Side-chain changes in a minibinder against a bacterial PemK-like protein

The target was a bacterial PemK-like protein with the sequence: MAIVGQIVLFKFPQTNLAIGKLRPALLIKPLINNYDDWLVWMISTKTGQELTGIDEIITPNDQDFKQTGLKSESVFRVSRLAVVSEKILLGKIGEISTERLERIKINLANWILSN

The starting design was a 76-residue minibinder with the sequence: DLKMTLKDFLSVYEIFRERFGMRPLQMFFNDNGQVVVYFDDESEIITARTKDAYEHVKTDKNGKEYRARTPLPKGQ

A model of the two together, with the target as the first chain:
Amino acid sequence: MAIVGQIVLFKFPQTNLAIGKLRPALLIKPLINNYDDWLVWMISTKTGQELTGIDEIITPNDQDFKQTGLKSESVFRVSRLAVVSEKILLGKIGEISTERLERIKINLANWILSN
Amino acid sequence: DLKMTLKDFLSVYEIFRERFGMRPLQMFFNDNGQVVVYFDDESEIITARTKDAYEHVKTDKNGKEYRARTPLPKGQ
């Protein structure tokens, strides 16, 4: 069962669906109206040029790193937000801490309100 | 074209799900700041924002483009 704060794998669809690679994503929020769709943050290992107060970085030194199932320093970039159907989520590899989830929620809410 | 925000992103989701009755499999931002909506039949629609509307562009198998415009939600 998909739960907010889990890190899941799905096939990245856009440019080469037939050659698609599995990508980790953070489940942020189920979208409403009985559609099994999720707002997710796609996770990248290409760090640098993060937006302070919006993008979230996790490193191997962080207390919740091992429980995420991620293999290296990673970033949750605001530009990597996506909606995905639950039908294409393949499986859970881990989860982030409650503290990190709350920070991400606050940062996203502030970003929405700043415009 | 204006750069689309998260508010625009969620508005586009509602437009396709609620107004058009279409089922997105995935939605995401492309490198140009437009919203890509990908459907189960392998079609995609790219949505851009102008000052007063969203512009949706679909390209079929033969390269023909279909365009539609929808007004921006109030307060955006």

All structures and effects on binding described here came from computation, and none was measured in an experiment.

The first candidate carried M27I, in the binder's first strand, and ranked about the same as the starting design. Isoleucine kept the backbone hydrogen bond to target V83 but lost methionine's side-chain contact with it. Nearby, binder L25 gained contacts with target K87 and I88, while binder R23 moved away from K87. The packing supplied by methionine seemed dispensable, and the starting design remained the parent sequence, the best so far and the base for the next change.

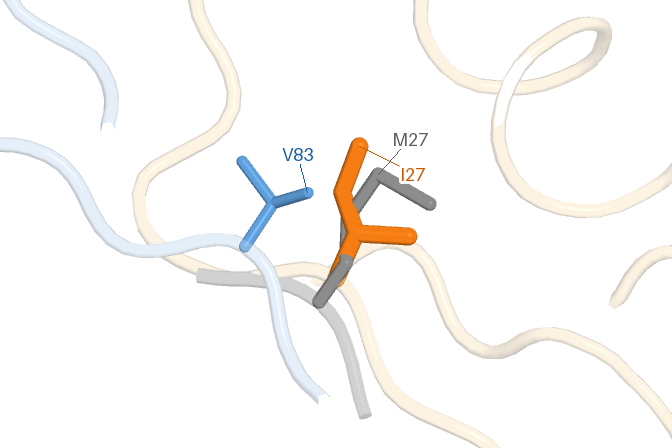
M27I beside target V83, with the old side chain in gray, the new one in orange and the target in blue. Dashes in these pictures mark polar contacts in a single prediction; the text counts only contacts that most of the models share.

With Q26L, one position earlier in that strand, predicted affinity rose sharply. Glutamine had rested against target P13 and V84, whereas leucine lay against F12 and P13. Binder L25 also reached target K87 and I88, and binder L6 lost contact with target W111. An aromatic ring and a proline offer a nonpolar surface, which probably suited leucine better than an amide in need of hydrogen-bond partners. This candidate became the parent sequence.

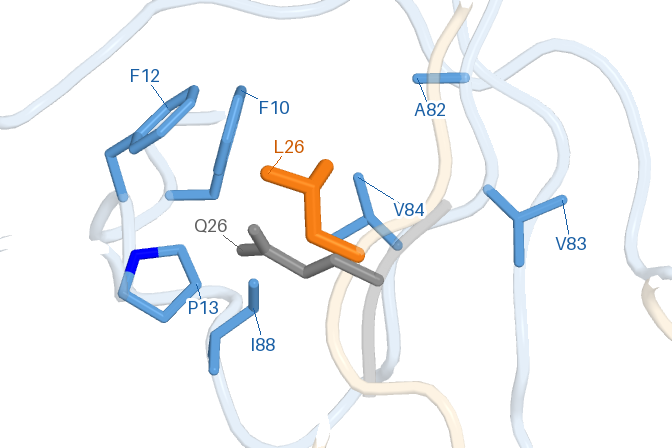
Q26L among target F10, F12, P13 and V84.

The next candidate combined L25I in the first strand with D40L in a loop, and it ranked worse. Isoleucine preserved the backbone hydrogen bond to target S85 and the contact with I88, but leaned on S85 in place of K87. Binder D40 had formed a salt bridge with target K87, and leucine there found no lasting partner. Both changes thus withdrew a contact from the same lysine, and their costs could not be separated. Neither was kept.

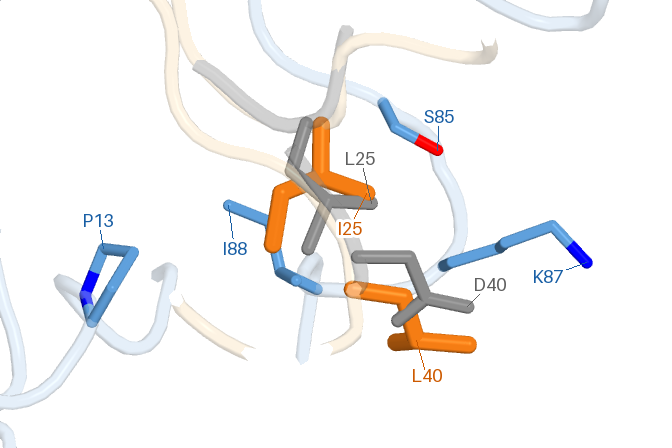
L25I and D40L with target P13, S85, K87 and I88.

F9M, in the binder's first helix, improved predicted binding. Methionine touched target A82 and V83, just as phenylalanine had, and the differences lay elsewhere along the helix. Binder L6 exchanged target I112 for L39, and binder Y13 gained packing and a hydrogen bond with target N33. A flexible side chain may have let the helix settle more comfortably than a rigid ring allowed. F9M joined Q26L in the parent sequence.

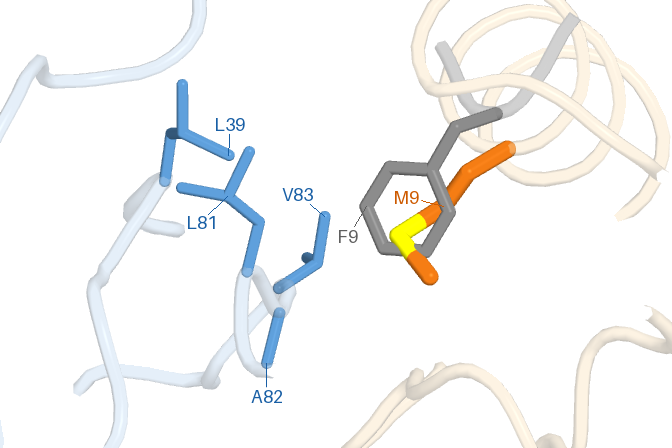
F9M near target L39, L81, A82 and V83.

Predicted binding was essentially unchanged by F28V, in the first strand. Phenylalanine had contacted target F12 and M42, and the smaller valine reached only M42. Binder L6 regained target I112, while binder Y13 lost its hold on target N33. The aromatic ring appeared unnecessary at this position, but the parent sequence was left as it was.

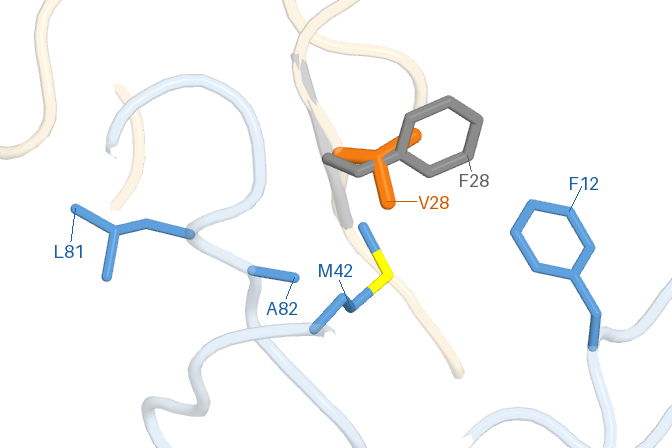
F28V with target F12, M42, L81 and A82.

M27E placed a glutamate in the first strand, and predicted affinity fell steeply. The backbone hydrogen bond to target V83 survived, but the side-chain packing on it did not. Binder Y13 and L26 also lost target N33 and F10, respectively, although binder R23 gained a salt bridge with target D37. Since isoleucine had given up the same V83 packing without penalty, the likelier cause was the cost of bringing a charge next to a nonpolar part of the paired strands.

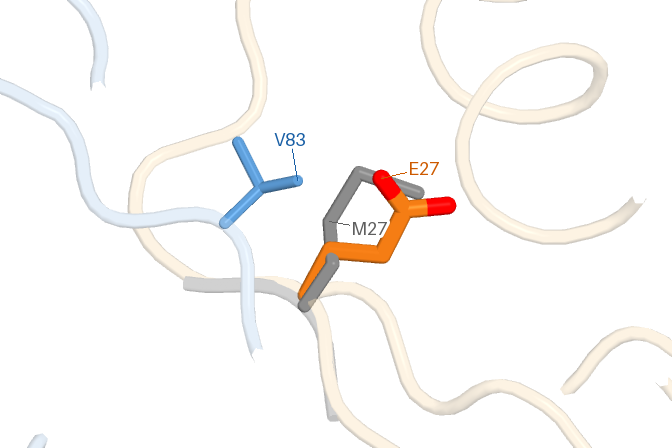
M27E next to target V83.

A candidate with E42D, in the third strand, ranked level with the parent sequence. Shortening the acidic side chain by one methylene removed its contact with target L17, and binder L26 no longer touched target F10. Neither contact seemed to contribute much, and the change was not carried forward.

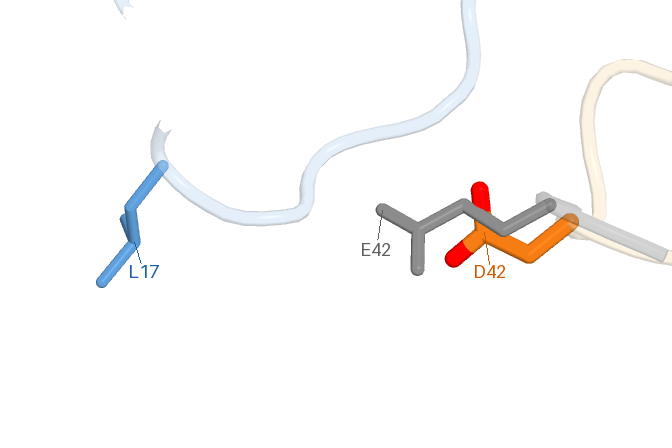
E42D and target L17.

Together, P24H in the loop before the first strand and L25S within it greatly reduced predicted binding. Proline had only grazed target D37 and S85, whereas histidine formed a hydrogen bond to D37 and, through its backbone, another to K87. Serine kept the backbone pairing with target S85 but lost leucine's packing on K87 and I88. The hydrogen bond from binder E18 to target Y35 disappeared too. The new polar contacts apparently could not make up for the lost packing, the lost rigidity of proline, or both.

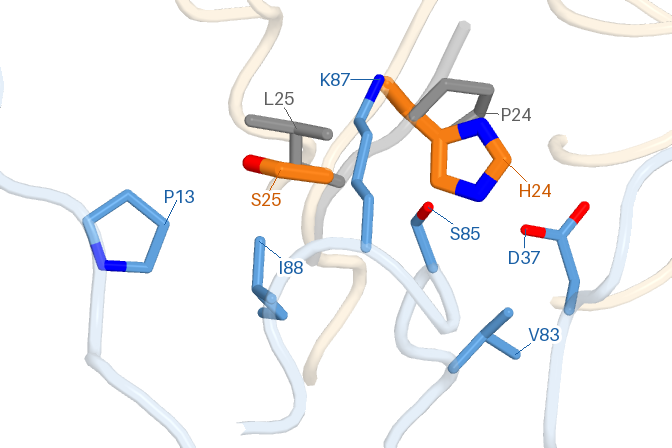
P24H and L25S with target D37, S85, K87 and I88.

F29Y added a hydroxyl group to a first-strand ring and left predicted affinity about where it was. Phenylalanine had made only glancing contact with target S79 and L81, and tyrosine sat more firmly against S79. Meanwhile binder L26, F28 and Y38 lost contact with target F10, M42 and F12, respectively. These shifts either offset one another or mattered little, and phenylalanine was retained.

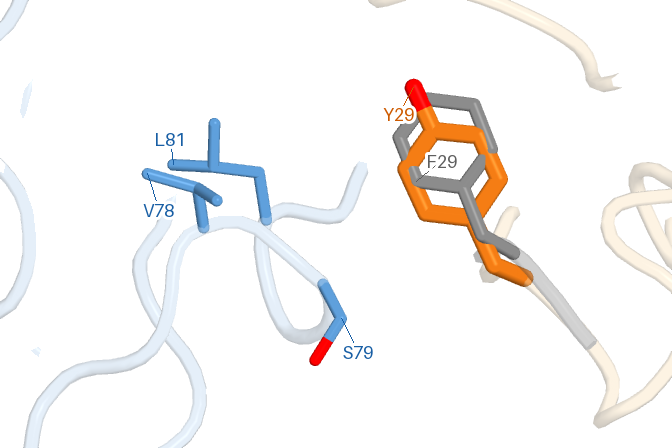
F29Y beside target V78, S79 and L81.

Replacing the third-strand glutamate with methionine, E42M, made no appreciable difference to the ranking. The contact with target L17 gave way to a light brush with P13 and T15, and binder Y13 stopped packing against target N33. As both a shorter acid and an uncharged side chain were tolerated, position 42 probably lay outside the part of the interface that mattered most.

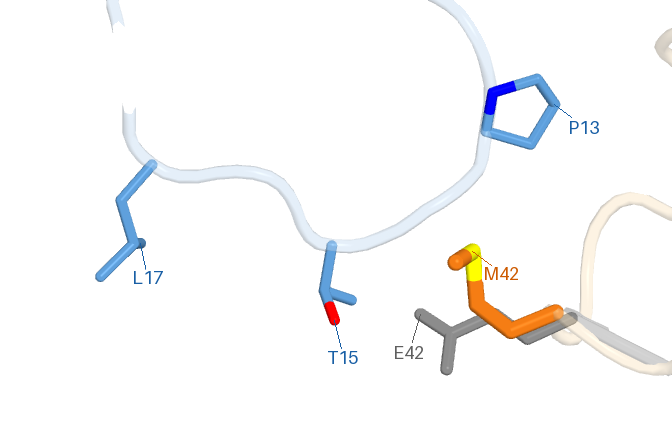
E42M near target P13, T15 and L17.

Predicted affinity fell with M9V, in the first helix. Methionine had lain across target A82 and V83, but valine scarcely reached V83. The contacts of binder Y13 with target N33, and of binder L26 with target F10, were lost as well. Valine was probably too short to span the gap between helix and target strand, which both phenylalanine and methionine had bridged, and its branched shape is also less suited to a helix.

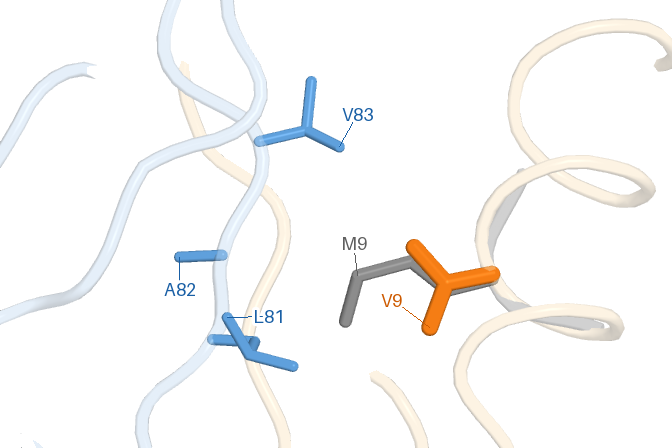
M9V with target L81, A82 and V83.

The candidate pairing R17L in the first helix with L26W in the first strand ranked far worse. Leucine at position 17 still touched target Y35 but could not form arginine's salt bridge with D37, which binder R23 took over. Tryptophan contacted target F12, P13 and V84 but not F10, and binder F28 lost target F12. Among other shifts, binder E18 lost its hydrogen bond to target Y35. Crowding by the large indole and removal of the helix's charge were both plausible causes, and this candidate could not distinguish them.

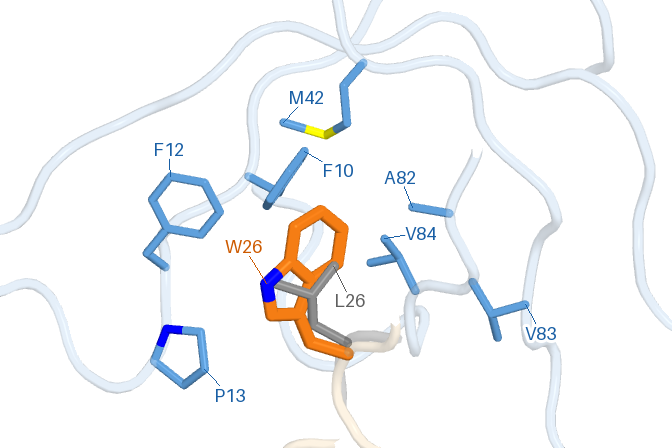
L26W among target F10, F12, P13, M42 and V84.

L6K, near the start of the first helix, caused a large drop in predicted affinity. Leucine had packed against target L39. Lysine lay instead along target W111 and I112 and donated a hydrogen bond to the W111 backbone, while binder Y13 parted from target N33. These neighbours of position 6 were hydrophobic, so a hydrogen bond was probably poor compensation for drawing a charged amine partly out of water.

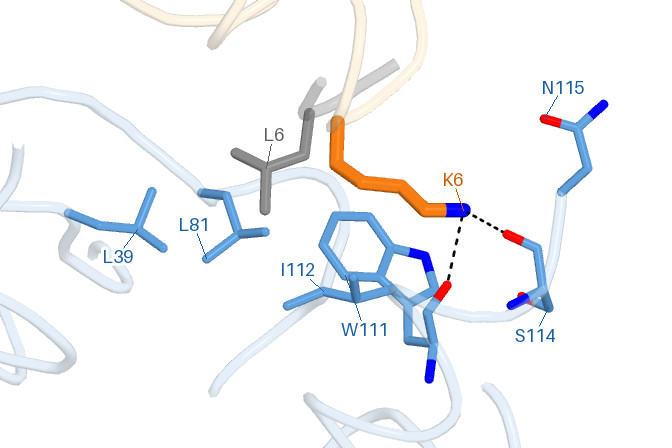
L6K with target L39, L81, W111 and I112.

On its own, the loop change P24H reduced predicted binding. In place of proline's faint contacts, histidine rested on target K87 and I88, and binder R17 and L25 gained hydrogen bonds to target S85. Along the helix, however, binder L6 and Y13 lost packing on target L39 and N33, and binder E18 lost its hydrogen bond to target Y35. Proline may have helped by holding helix and strand in the proper relative position. The penalty was smaller than in the combination with L25S, suggesting that the serine had carried a cost of its own.

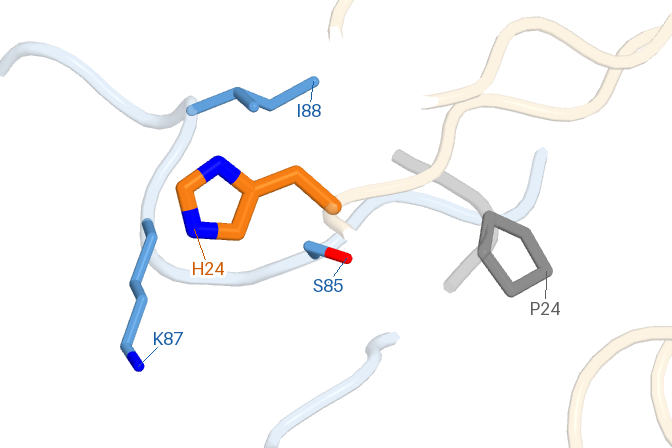
P24H near target S85, K87 and I88, with the old binder superimposed on the new pose.

L26Q returned glutamine to the first strand, and the candidate ranked far below the parent sequence. Glutamine still touched target F12 and P13 but not F10, and binder Y13 and L25 lost target N33 and K87, respectively. The F10 contact had vanished harmlessly in other candidates, so the better explanation was probably the polar amide against a nonpolar patch. This agreed with the large effect of the opposite change, now with methionine at binder position 9.

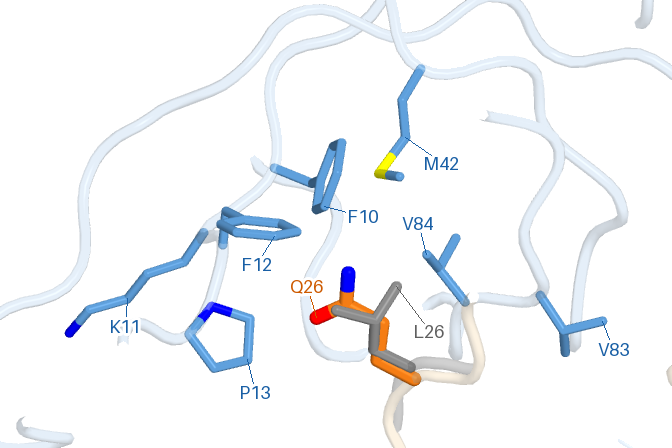
L26Q beside target F10, F12, P13 and V84.

With R17Y, in the first helix, predicted affinity held steady. Arginine's packing on target Y35 and salt bridge with D37 were replaced by packing and a hydrogen bond with N34. Binder Y13 and E18 lost their hydrogen bonds to target N33 and Y35, while binder R23 formed a salt bridge with target D37. The substitute bridge and the new N34 contacts may together have covered the losses. R17 was therefore replaceable, although it stayed in the parent sequence.

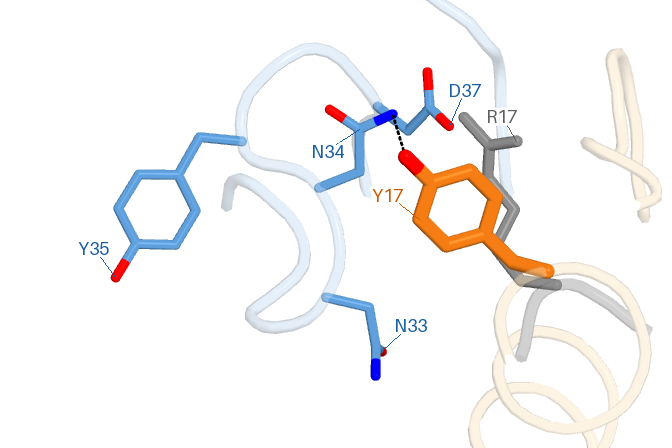
R17Y with target N33, N34, Y35 and D37.

L10K and Y13I, about a turn apart in the first helix, strongly reduced predicted binding. Leucine had lightly touched target L31 and V83, and lysine only skimmed I32. Tyrosine had packed against target L31, N33, D37 and V83, with hydrogen bonds to N33 and D37, whereas isoleucine contacted just Y35. The salt bridge from binder R17 to target D37 also broke, and binder M9 and L25 lost target A82 and K87. Loss of the tyrosine's network was a likely contributor, but the added charge could have shared the blame.

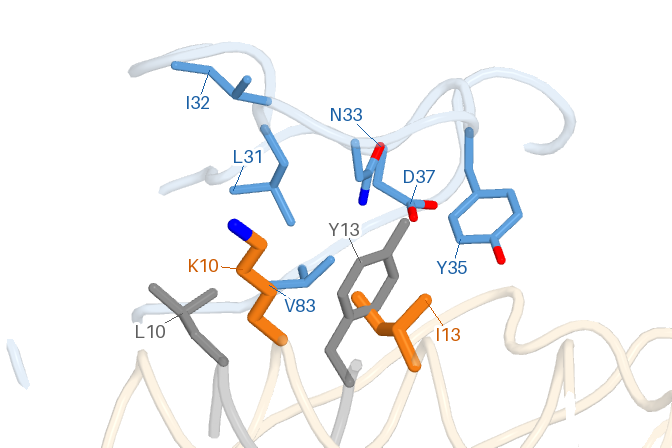
L10K and Y13I among target L31, I32, N33, Y35, D37 and V83.

Another pair in the same helix, M9W and Y13K, ranked far worse than the parent sequence. The binder could not be placed reliably on the target, so no new contacts were available to explain the result. In the parent sequence, both M9 and Y13 had met target V83. A bulky indole at one position and a charge at the other might each have disturbed that closely fitted surface.

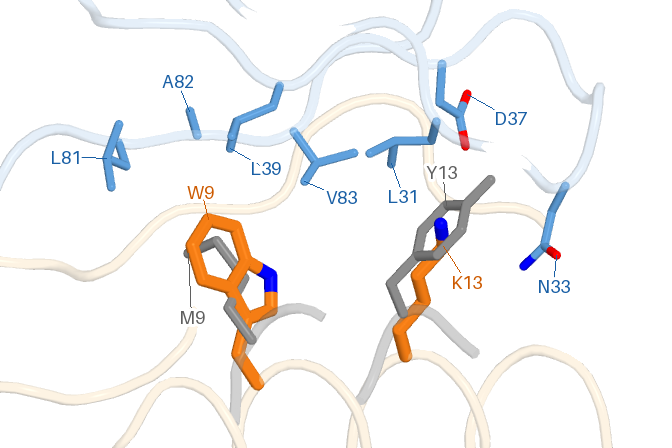
M9W and Y13K with target L31, N33, D37, A82 and V83.

Predicted affinity rose when R23A, in the loop before the first strand, was combined with F28V. Arginine had formed a hydrogen bond to target S85 and lain against K87, and alanine made no persistent contact. Valine again kept target M42 and lost F12, while binder L6 gained target W111. F28V alone had been neutral in the same parent sequence, which pointed to R23A, either by itself or in concert with valine. Removing a positive charge from beside target K87 may have relieved repulsion. Both changes were kept.

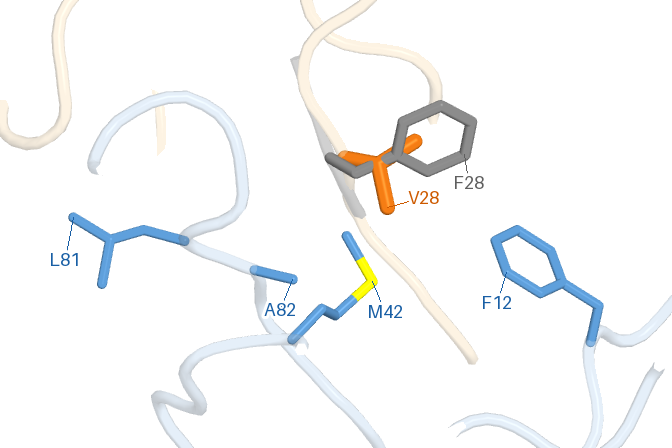
F28V near target F12, M42, L81 and A82.

This candidate, carrying F9M, R23A, Q26L and F28V, was the best overall. It ranked far better than the starting design, and its interface was predicted with confidence.

Its sequence was: DLKMTLKDMLSVYEIFRERFGMAPLLMVFNDNGQVVVYFDDESEIITARTKDAYEHVKTDKNGKEYRARTPLPKGQ

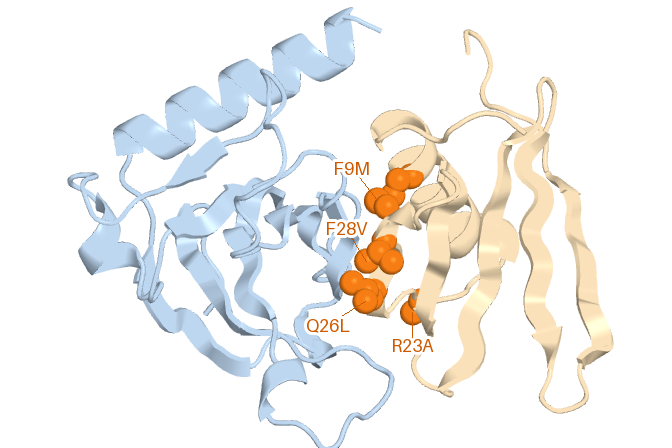
The final complex, with the target in pale blue, the binder in pale orange and the side chains that differ from the starting design as orange spheres.

Taken together, the predictions favored a binder strand paired with the target's strand, through backbone hydrogen bonds from binder positions 25 and 27 to target S85 and V83, and lined with nonpolar side chains. The clearest preference was for leucine over glutamine at position 26, against target F12 and P13. Leucine also suited position 25, beside target K87 and I88. Position 27 accepted methionine or isoleucine, and valine sufficed at position 28 to reach target M42. In the preceding loop, proline was preferred to histidine at position 24, and the best design had a small, neutral residue at position 23.

On the binder's helix, the predictions favored leucine at position 6 for the hydrophobic patch of target L39, W111 and I112, and a long, flexible methionine at position 9 over target A82 and V83. The best design also retained Y13, which combined packing on target L31 and V83 with a hydrogen bond to D37. Binder position 17 accepted arginine or tyrosine, and positions 29 and 42 were indifferent to the changes tried. The changes to avoid were lysine at position 6, glutamate at 27, glutamine at 26 and a short side chain at 9. Tryptophan at 9 or 26 and replacements of Y13 or L25 also fared poorly, though only tested in pairs. Added hydrogen bonds did not rescue predicted binding where charged or polar side chains displaced nonpolar ones at the heart of the interface.